The target is a nitroreductase family deazaflavin-dependent oxidoreductase from a Chloroflexota bacterium.

Target sequence: MPIPDVVPFYGSVKDQLIAEIREFGHAVTGIYVGRQALVLTTTGARSGEPRVSPLAYSMDDGRYVVTASRGGSPRHPSWYLNLVANPIVTIEVDGQAIRARAIVAAGRERERLWNQHIALHPGIGAYRDMTSREIPVVVLEPIR

Starting binder sequence: MSLEILKELFKDVHPETAETALKKLWNFVKREYPNLSDSEKENVYKSLIEMAVTEVRIDREDQ

Modelled complex:
């Protein structure tokens, strides 16, 4: 139920999604409308600078779950490499900024979380089929 | 579906691997949406490709 008739154009798909999530709590334009999304800030593994990424997410016991799908392409996304190097991150979701610890899920927990995530985001399930890379499943656990 | 979109998604990927990936995506659409018409399935397929390209573009902008 969109109220604003005008959404600013920010010149790039990434910047547009981030601005919409920050302002409205969700995407209001484009193909991400209707999807749960958060804004992840990581520390650049090479640069040390903050890097901001909009991501679809699912919830598990108060934790935020994201997948490093990168559209089913064969390379890991930069945000994943960044959080492996520095697992303390910030997420912006539901109008709040939350510090979190990133944990890469493994084994049976990865499979459980993957299945929950693709139930909410079926297109991500398709991306697994497109690549031989095992798509990382990352738990973002809020820090008190 | 433009060749430029496919090149962006599969940069540095052997063409046979890209073709196999797209075939697997189409098979996914047929499996998960069996009751849609062929036209509707094609629309879902195009939407999934657009989302995949968008995720790659977002990552490249994040460099």
């Amino acid at each position: 139920m969109p109220i604003p008739d005008v959404v600013p154009f920010y010149g790039s798909v990434k910047d547009q999604l981030i601005a919409e999530i920050r302002e409205f709590g969700h995407a209001v334009t484009g193909i991400y409308v209707g999807r749960q999304a958060l804004v992840l800030t990581t520390t650049g593994a090479r640069s040390g600078e903050p890097r901001v990424s909009p991501l679809a997410y699912s919830m598990d016991d108060g934790r935020y779950v994201v997948t490093a799908s990168r559209g089913g392409s064969p390379r890991h996304p930069s945000w994943y490499l960044n959080l492996v190097a520095n697992p303390i991150v910030t997420i912006e979701v539901d109008g709040q900024a939350i510090r979190a610890r990133a944990i890469v899920a493994a084994g049976r927990e990865r499979e459980r979380l993957w299945n929950q995530h693709i139930a909410l985001h079926p297109g991500i399930g398709a991306y697994r089929d497109m690549t031989s890379r095992e798509i990382p499943v990352v738990v973002l656990e809020p820090i008190r | 579906m433009s060749l430029e979109i496919l090149k962006e998604l599969f940069k540095d990927v052997h063409p046979e691997t890209a073709e196999t990936a797209l075939k697997k995506l189409w098979n996914f659409v047929k499996r998960e949406y069996p009751n849609l018409s062929d036209s509707e399935k094609e629309n879902v397929y195009k939407s999934l490709i657009e989302m995949a390209v968008t995720e790659v573009r977002i990552d490249r902008e994040d460099q």

All structures and outcomes here are computational predictions, and none has been tested experimentally.

Problem: What does D59N, in the binder's helix 3, do to the starting design?

Solution: Predicted binding is greatly reduced, so the starting design remains the incumbent. Binder Asp59 forms a salt bridge with target Arg70 and hydrogen-bonds to Ser78. Asparagine loses these links, bonding to target Trp79 instead as the binder shifts. The side chains are similar in size, which suggests that the negative charge matters.

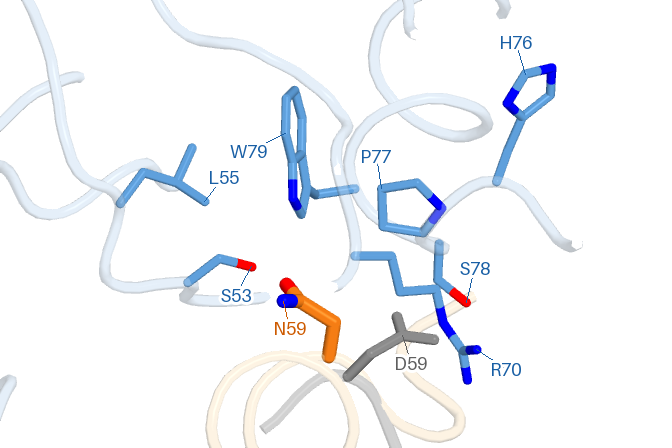
D59N near target Arg70, Ser78 and Trp79, with the old side chain gray, the new one orange and target residues blue. Dashes in these pictures mark polar contacts in a single prediction; some don't hold up in repeat predictions, and the text doesn't count them.

Problem: How does K24G, in helix 2, fare?

Solution: It is predicted to be deleterious. Binder Lys24 rests against target Asp129, which glycine hardly reaches. Losing a positive side chain beside an acid may be the cost, and glycine also tends to destabilize helices.

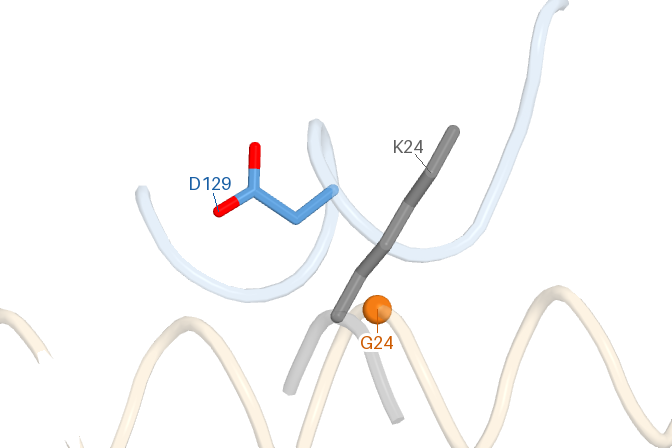
K24G beside target Asp129.

Problem: What follows from combining V56L and D59S in helix 3?

Solution: The pair is predicted to impair binding severely. Leucine lies against target Arg70, as valine does. Serine hydrogen-bonds to that arginine but gives up the salt bridge and the contacts with target Pro77 and Ser78. Lost charge is again a plausible cause, although this mutant does not separate the two mutations.

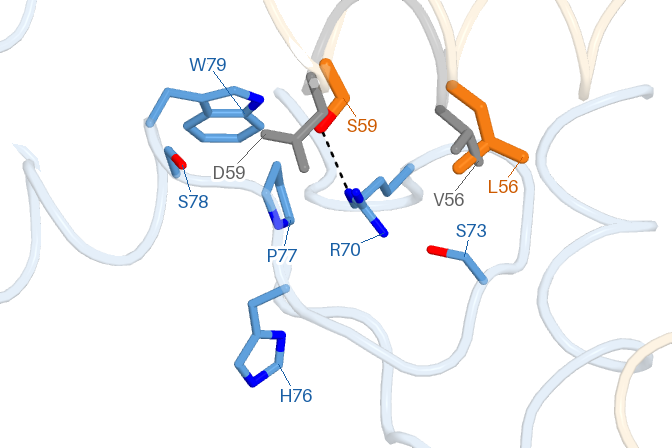
V56L and D59S with target Arg70, Pro77 and Ser78.

Problem: What is the effect of H14F, in the loop after helix 1?

Solution: Predicted binding is improved, and this mutant becomes the incumbent. Binder His14 has no persistent partner, whereas phenylalanine settles against target Ser73 and Met130. Binder Leu25 also gains contact with target Ala126 and Tyr127. A nonpolar ring suits methionine and probably extends the hydrophobic cluster around it.

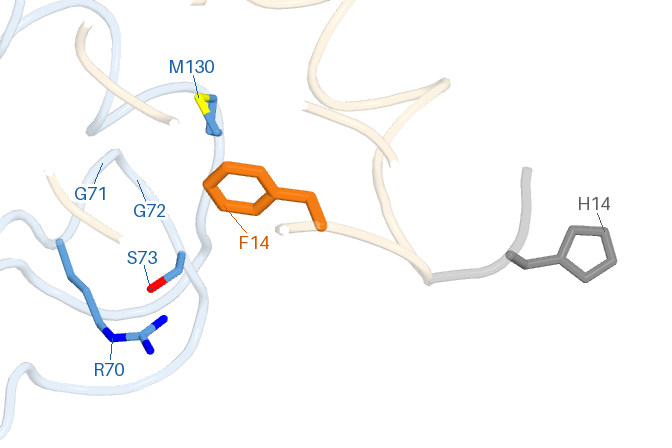
H14F near target Ser73 and Met130, with the old binder superimposed on the new pose.

Problem: How do F14R in that loop and A21S in helix 2 perform together?

Solution: They are predicted to be deleterious, so the binder keeps Phe14 and Ala21. Arginine lacks the ring's contacts with target Ser73 and Met130, while serine stays against Met130 and hydrogen-bonds to its backbone. Both mutations bring polarity to a patch that seems to prefer nonpolar groups, and either could be responsible.

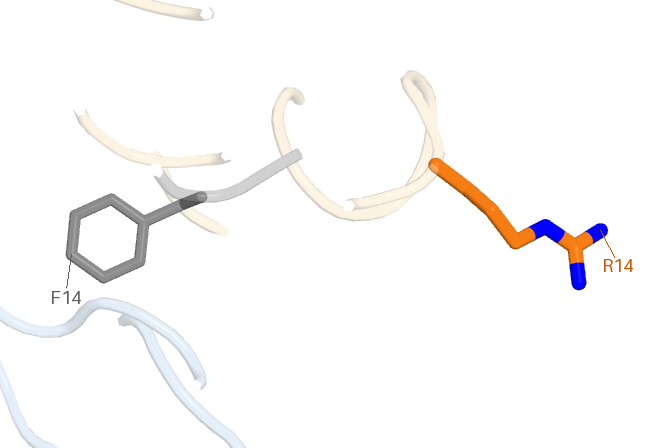
F14R, with the old binder superimposed on the new pose and no target residue near enough to draw.

Problem: What happens with E55P, in helix 3?

Solution: Predicted binding is sharply reduced. Binder Glu55 hydrogen-bonds to target Ser69 and the Gly71 backbone. The mutant cannot be placed reliably on the target, so its contacts are unknown. Proline lacks glutamate's carboxylate and probably distorts the helix too.

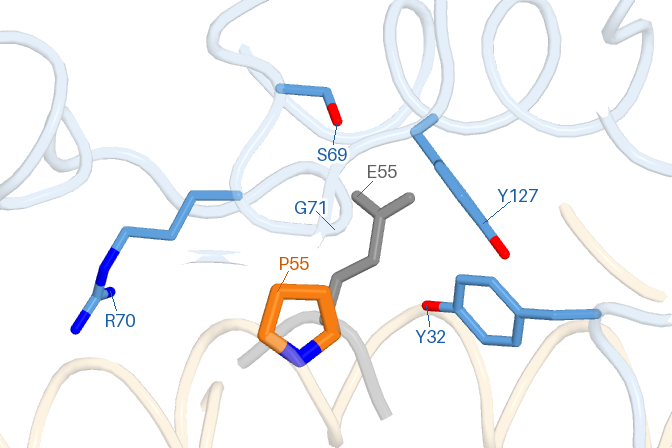
E55P with target Ser69, Arg70 and Gly71.

Problem: How does Y33N, in the loop after helix 2, compare with the incumbent?

Solution: It is predicted to impair binding. Binder Tyr33 only grazes target Pro122, and asparagine makes no lasting contact. A hydrogen bond from binder Lys24 to the backbone of target Asp129 also disappears. The local contacts explain little; perhaps tyrosine supports the binder's own fold.

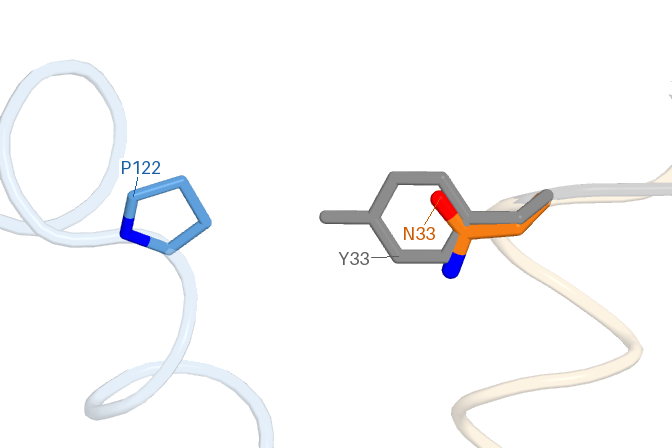
Y33N near target Pro122.

Problem: What does E16D, in the loop before helix 2, do?

Solution: Predicted binding is unchanged, and the incumbent stays. Neither acid engages the target consistently, so shortening the side chain while keeping its charge presumably disturbs little.

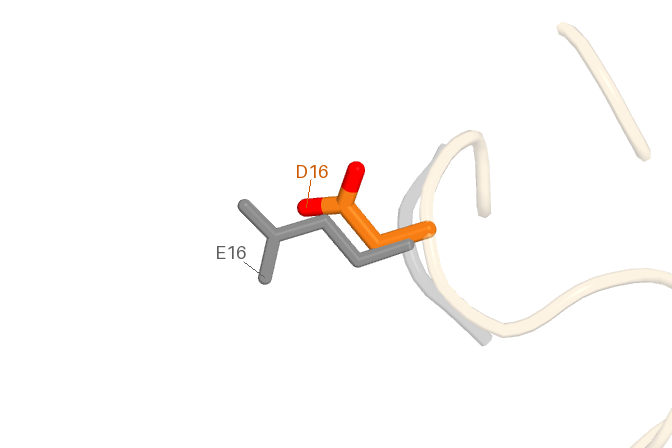
E16D, with no target residue near enough to draw.

Problem: What comes of F28W, in helix 2?

Solution: It is predicted to be beneficial and is carried forward. Binder Phe28 covers target Gly125 and Ala126, and tryptophan keeps these contacts while reaching Pro122. These small residues on a target helix probably leave a shallow surface that the broader ring covers more fully.

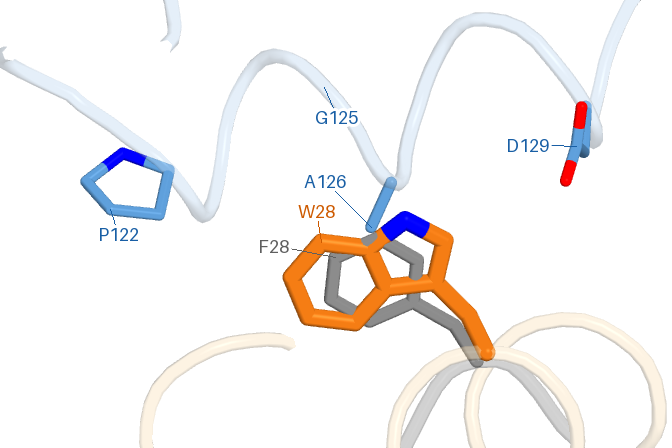
F28W with target Pro122, Gly125 and Ala126.

Problem: How does D59E, in helix 3, fare?

Solution: Predicted binding is reduced. Glutamate retains the salt bridge with target Arg70 and the bond to the Ser78 backbone, but loses the bond to that serine's side chain. Binder Glu55 and Val56 also lose their packing against target Arg70. Charge alone appears insufficient, with aspartate's shorter reach fitting better.

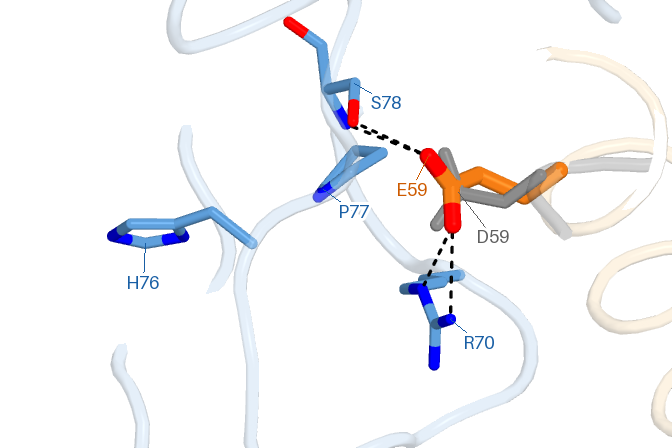
D59E with target Arg70, Pro77 and Ser78.

Problem: What is the effect of T20F, in helix 2?

Solution: The mutation is predicted to be neutral and is not kept. Binder Thr20 has no regular partner, while phenylalanine meets target Met130. Several binder side chains already surround that methionine, so another may add little.

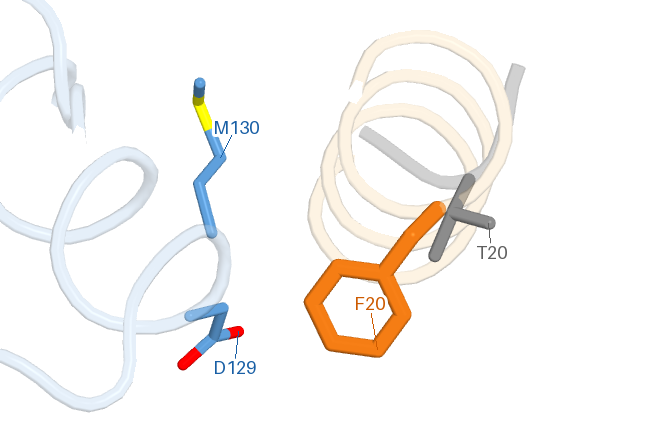
T20F near target Asp129 and Met130.

Problem: What happens when S47E and D62N are combined in helix 3?

Solution: Together they are predicted to improve binding, giving a new incumbent. Glutamate leans on target Ile31, which serine scarcely reaches. Asparagine trades aspartate's salt bridge with target Lys14 for a hydrogen bond and keeps the bond to Ser53. It also fits against target Lys14 and Arg51 and bonds to the Val52 backbone. Broader contact may explain the gain, but neither mutation can be credited alone.

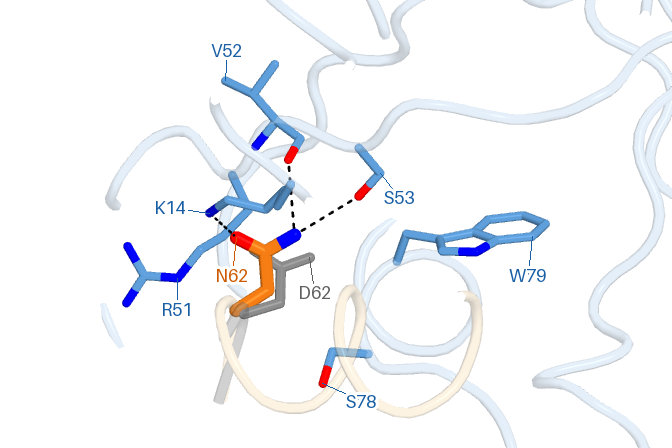
D62N with target Lys14, Arg51, Val52 and Ser53.

Problem: How does W28Y, in helix 2, compare with the incumbent?

Solution: It is predicted to be deleterious. Tyrosine still covers target Gly125 and Ala126, but replaces packing against Pro122 with a hydrogen bond to its backbone. As with phenylalanine, the smaller ring seems to cover this surface less well than tryptophan.

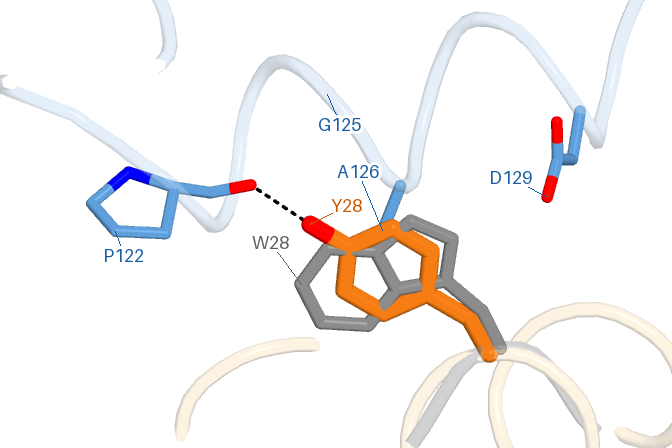
W28Y with target Pro122, Gly125 and Ala126.

Problem: What does V56W, in helix 3, do?

Solution: Predicted binding is reduced. Binder Val56 sits against target Arg70, whereas tryptophan only brushes it, and binder Phe14 loses contact with target Met130. The bulky ring may fit poorly here and unsettle nearby packing.

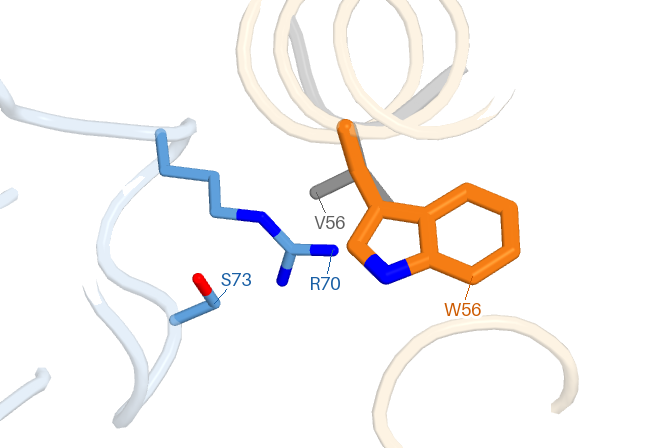
V56W near target Arg70 and Ser73.

Problem: What follows from pairing E50A and E61R in helix 3?

Solution: This mutant is predicted to impair binding. Alanine largely gives up binder Glu50's contact with target Ile31. Arginine loses binder Glu61's hydrogen bond to target Ser12 and its packing against Lys14, although it removes a like-charge pairing with Asp15. Binder Ala21 and Leu25 also lose contacts. Reduced packing may be the cause, but each mutation's share is unknown.

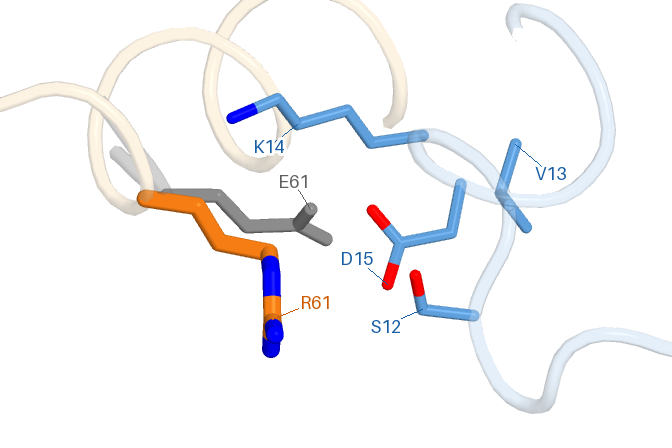
E61R with target Ser12, Lys14 and Asp15.

Problem: How do Y33K, in the loop after helix 2, and E61L, in helix 3, perform together?

Solution: Predicted binding is unchanged, and neither is adopted. Lysine loses tyrosine's faint contact with target Pro122. Leucine stays against target Lys14, shedding both the bond to Ser12 and the likely repulsion from Asp15. These effects may cancel, though the contacts do not explain why this pair is tolerated when Y33N is not.

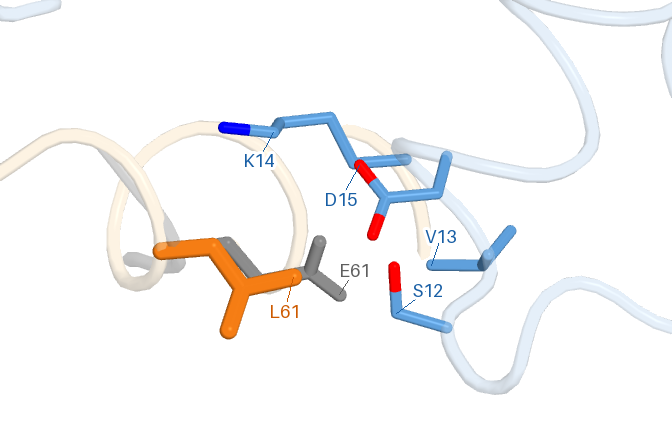
E61L with target Ser12, Lys14 and Asp15.

Problem: What is the effect of A52I, in helix 3?

Solution: It is predicted to be deleterious. Binder Ala52 nestles against target Gly71 and Tyr127. Isoleucine also reaches target Met130, but the binder backbone at positions 48 and 52 loses its hydrogen bonds to Tyr127, which now bonds to binder Glu55. The larger, branched side chain probably crowds a close fit.

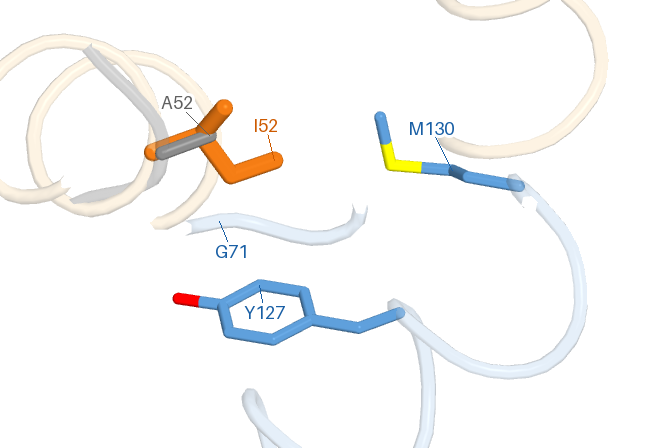
A52I with target Gly71, Tyr127 and Met130.

The best design overall carries H14F, F28W, S47E and D62N. Its predicted binding is greatly improved over the start, and its interface is modelled with confidence.

Final binder sequence: MSLEILKELFKDVFPETAETALKKLWNWVKREYPNLSDSEKENVYKELIEMAVTEVRIDRENQ

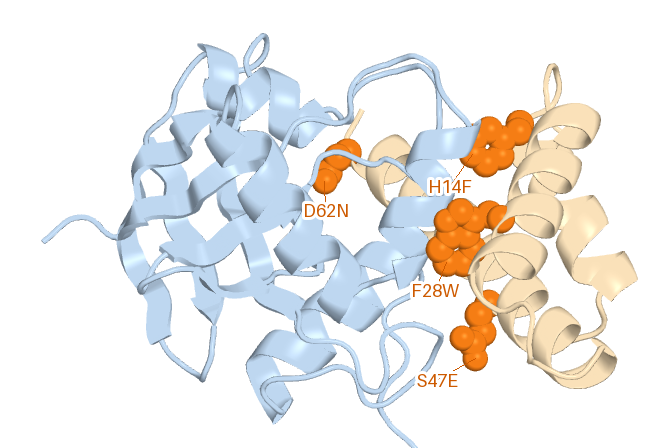
The final complex, with the target pale blue, the binder pale orange and side chains that differ from the start as orange spheres.

The predictions favor a binder whose helix 3 presents acids to the target's loop residues: Glu55 for target Ser69 and Gly71, and specifically aspartate at position 59 for target Arg70 and Ser78. Nearby, binder positions 52 and 56 suit compact side chains such as alanine and valine. Binder Glu47 and Asn62 are favored as a pair, the former meeting target Ile31 and the latter Lys14 and the strand from Arg51 to Ser53.

Elsewhere, the predictions favor nonpolar rings: binder Phe14 against target Met130, and binder Trp28 across target Pro122, Gly125 and Ala126. Binder positions 16 and 20 tolerate the mutations tried. For predicted binding, the binder changes to avoid are neutralizing or lengthening Asp59, adding bulk at 52 or 56, shrinking the ring at 28, and placing proline at 55, glycine at 24 or asparagine at 33.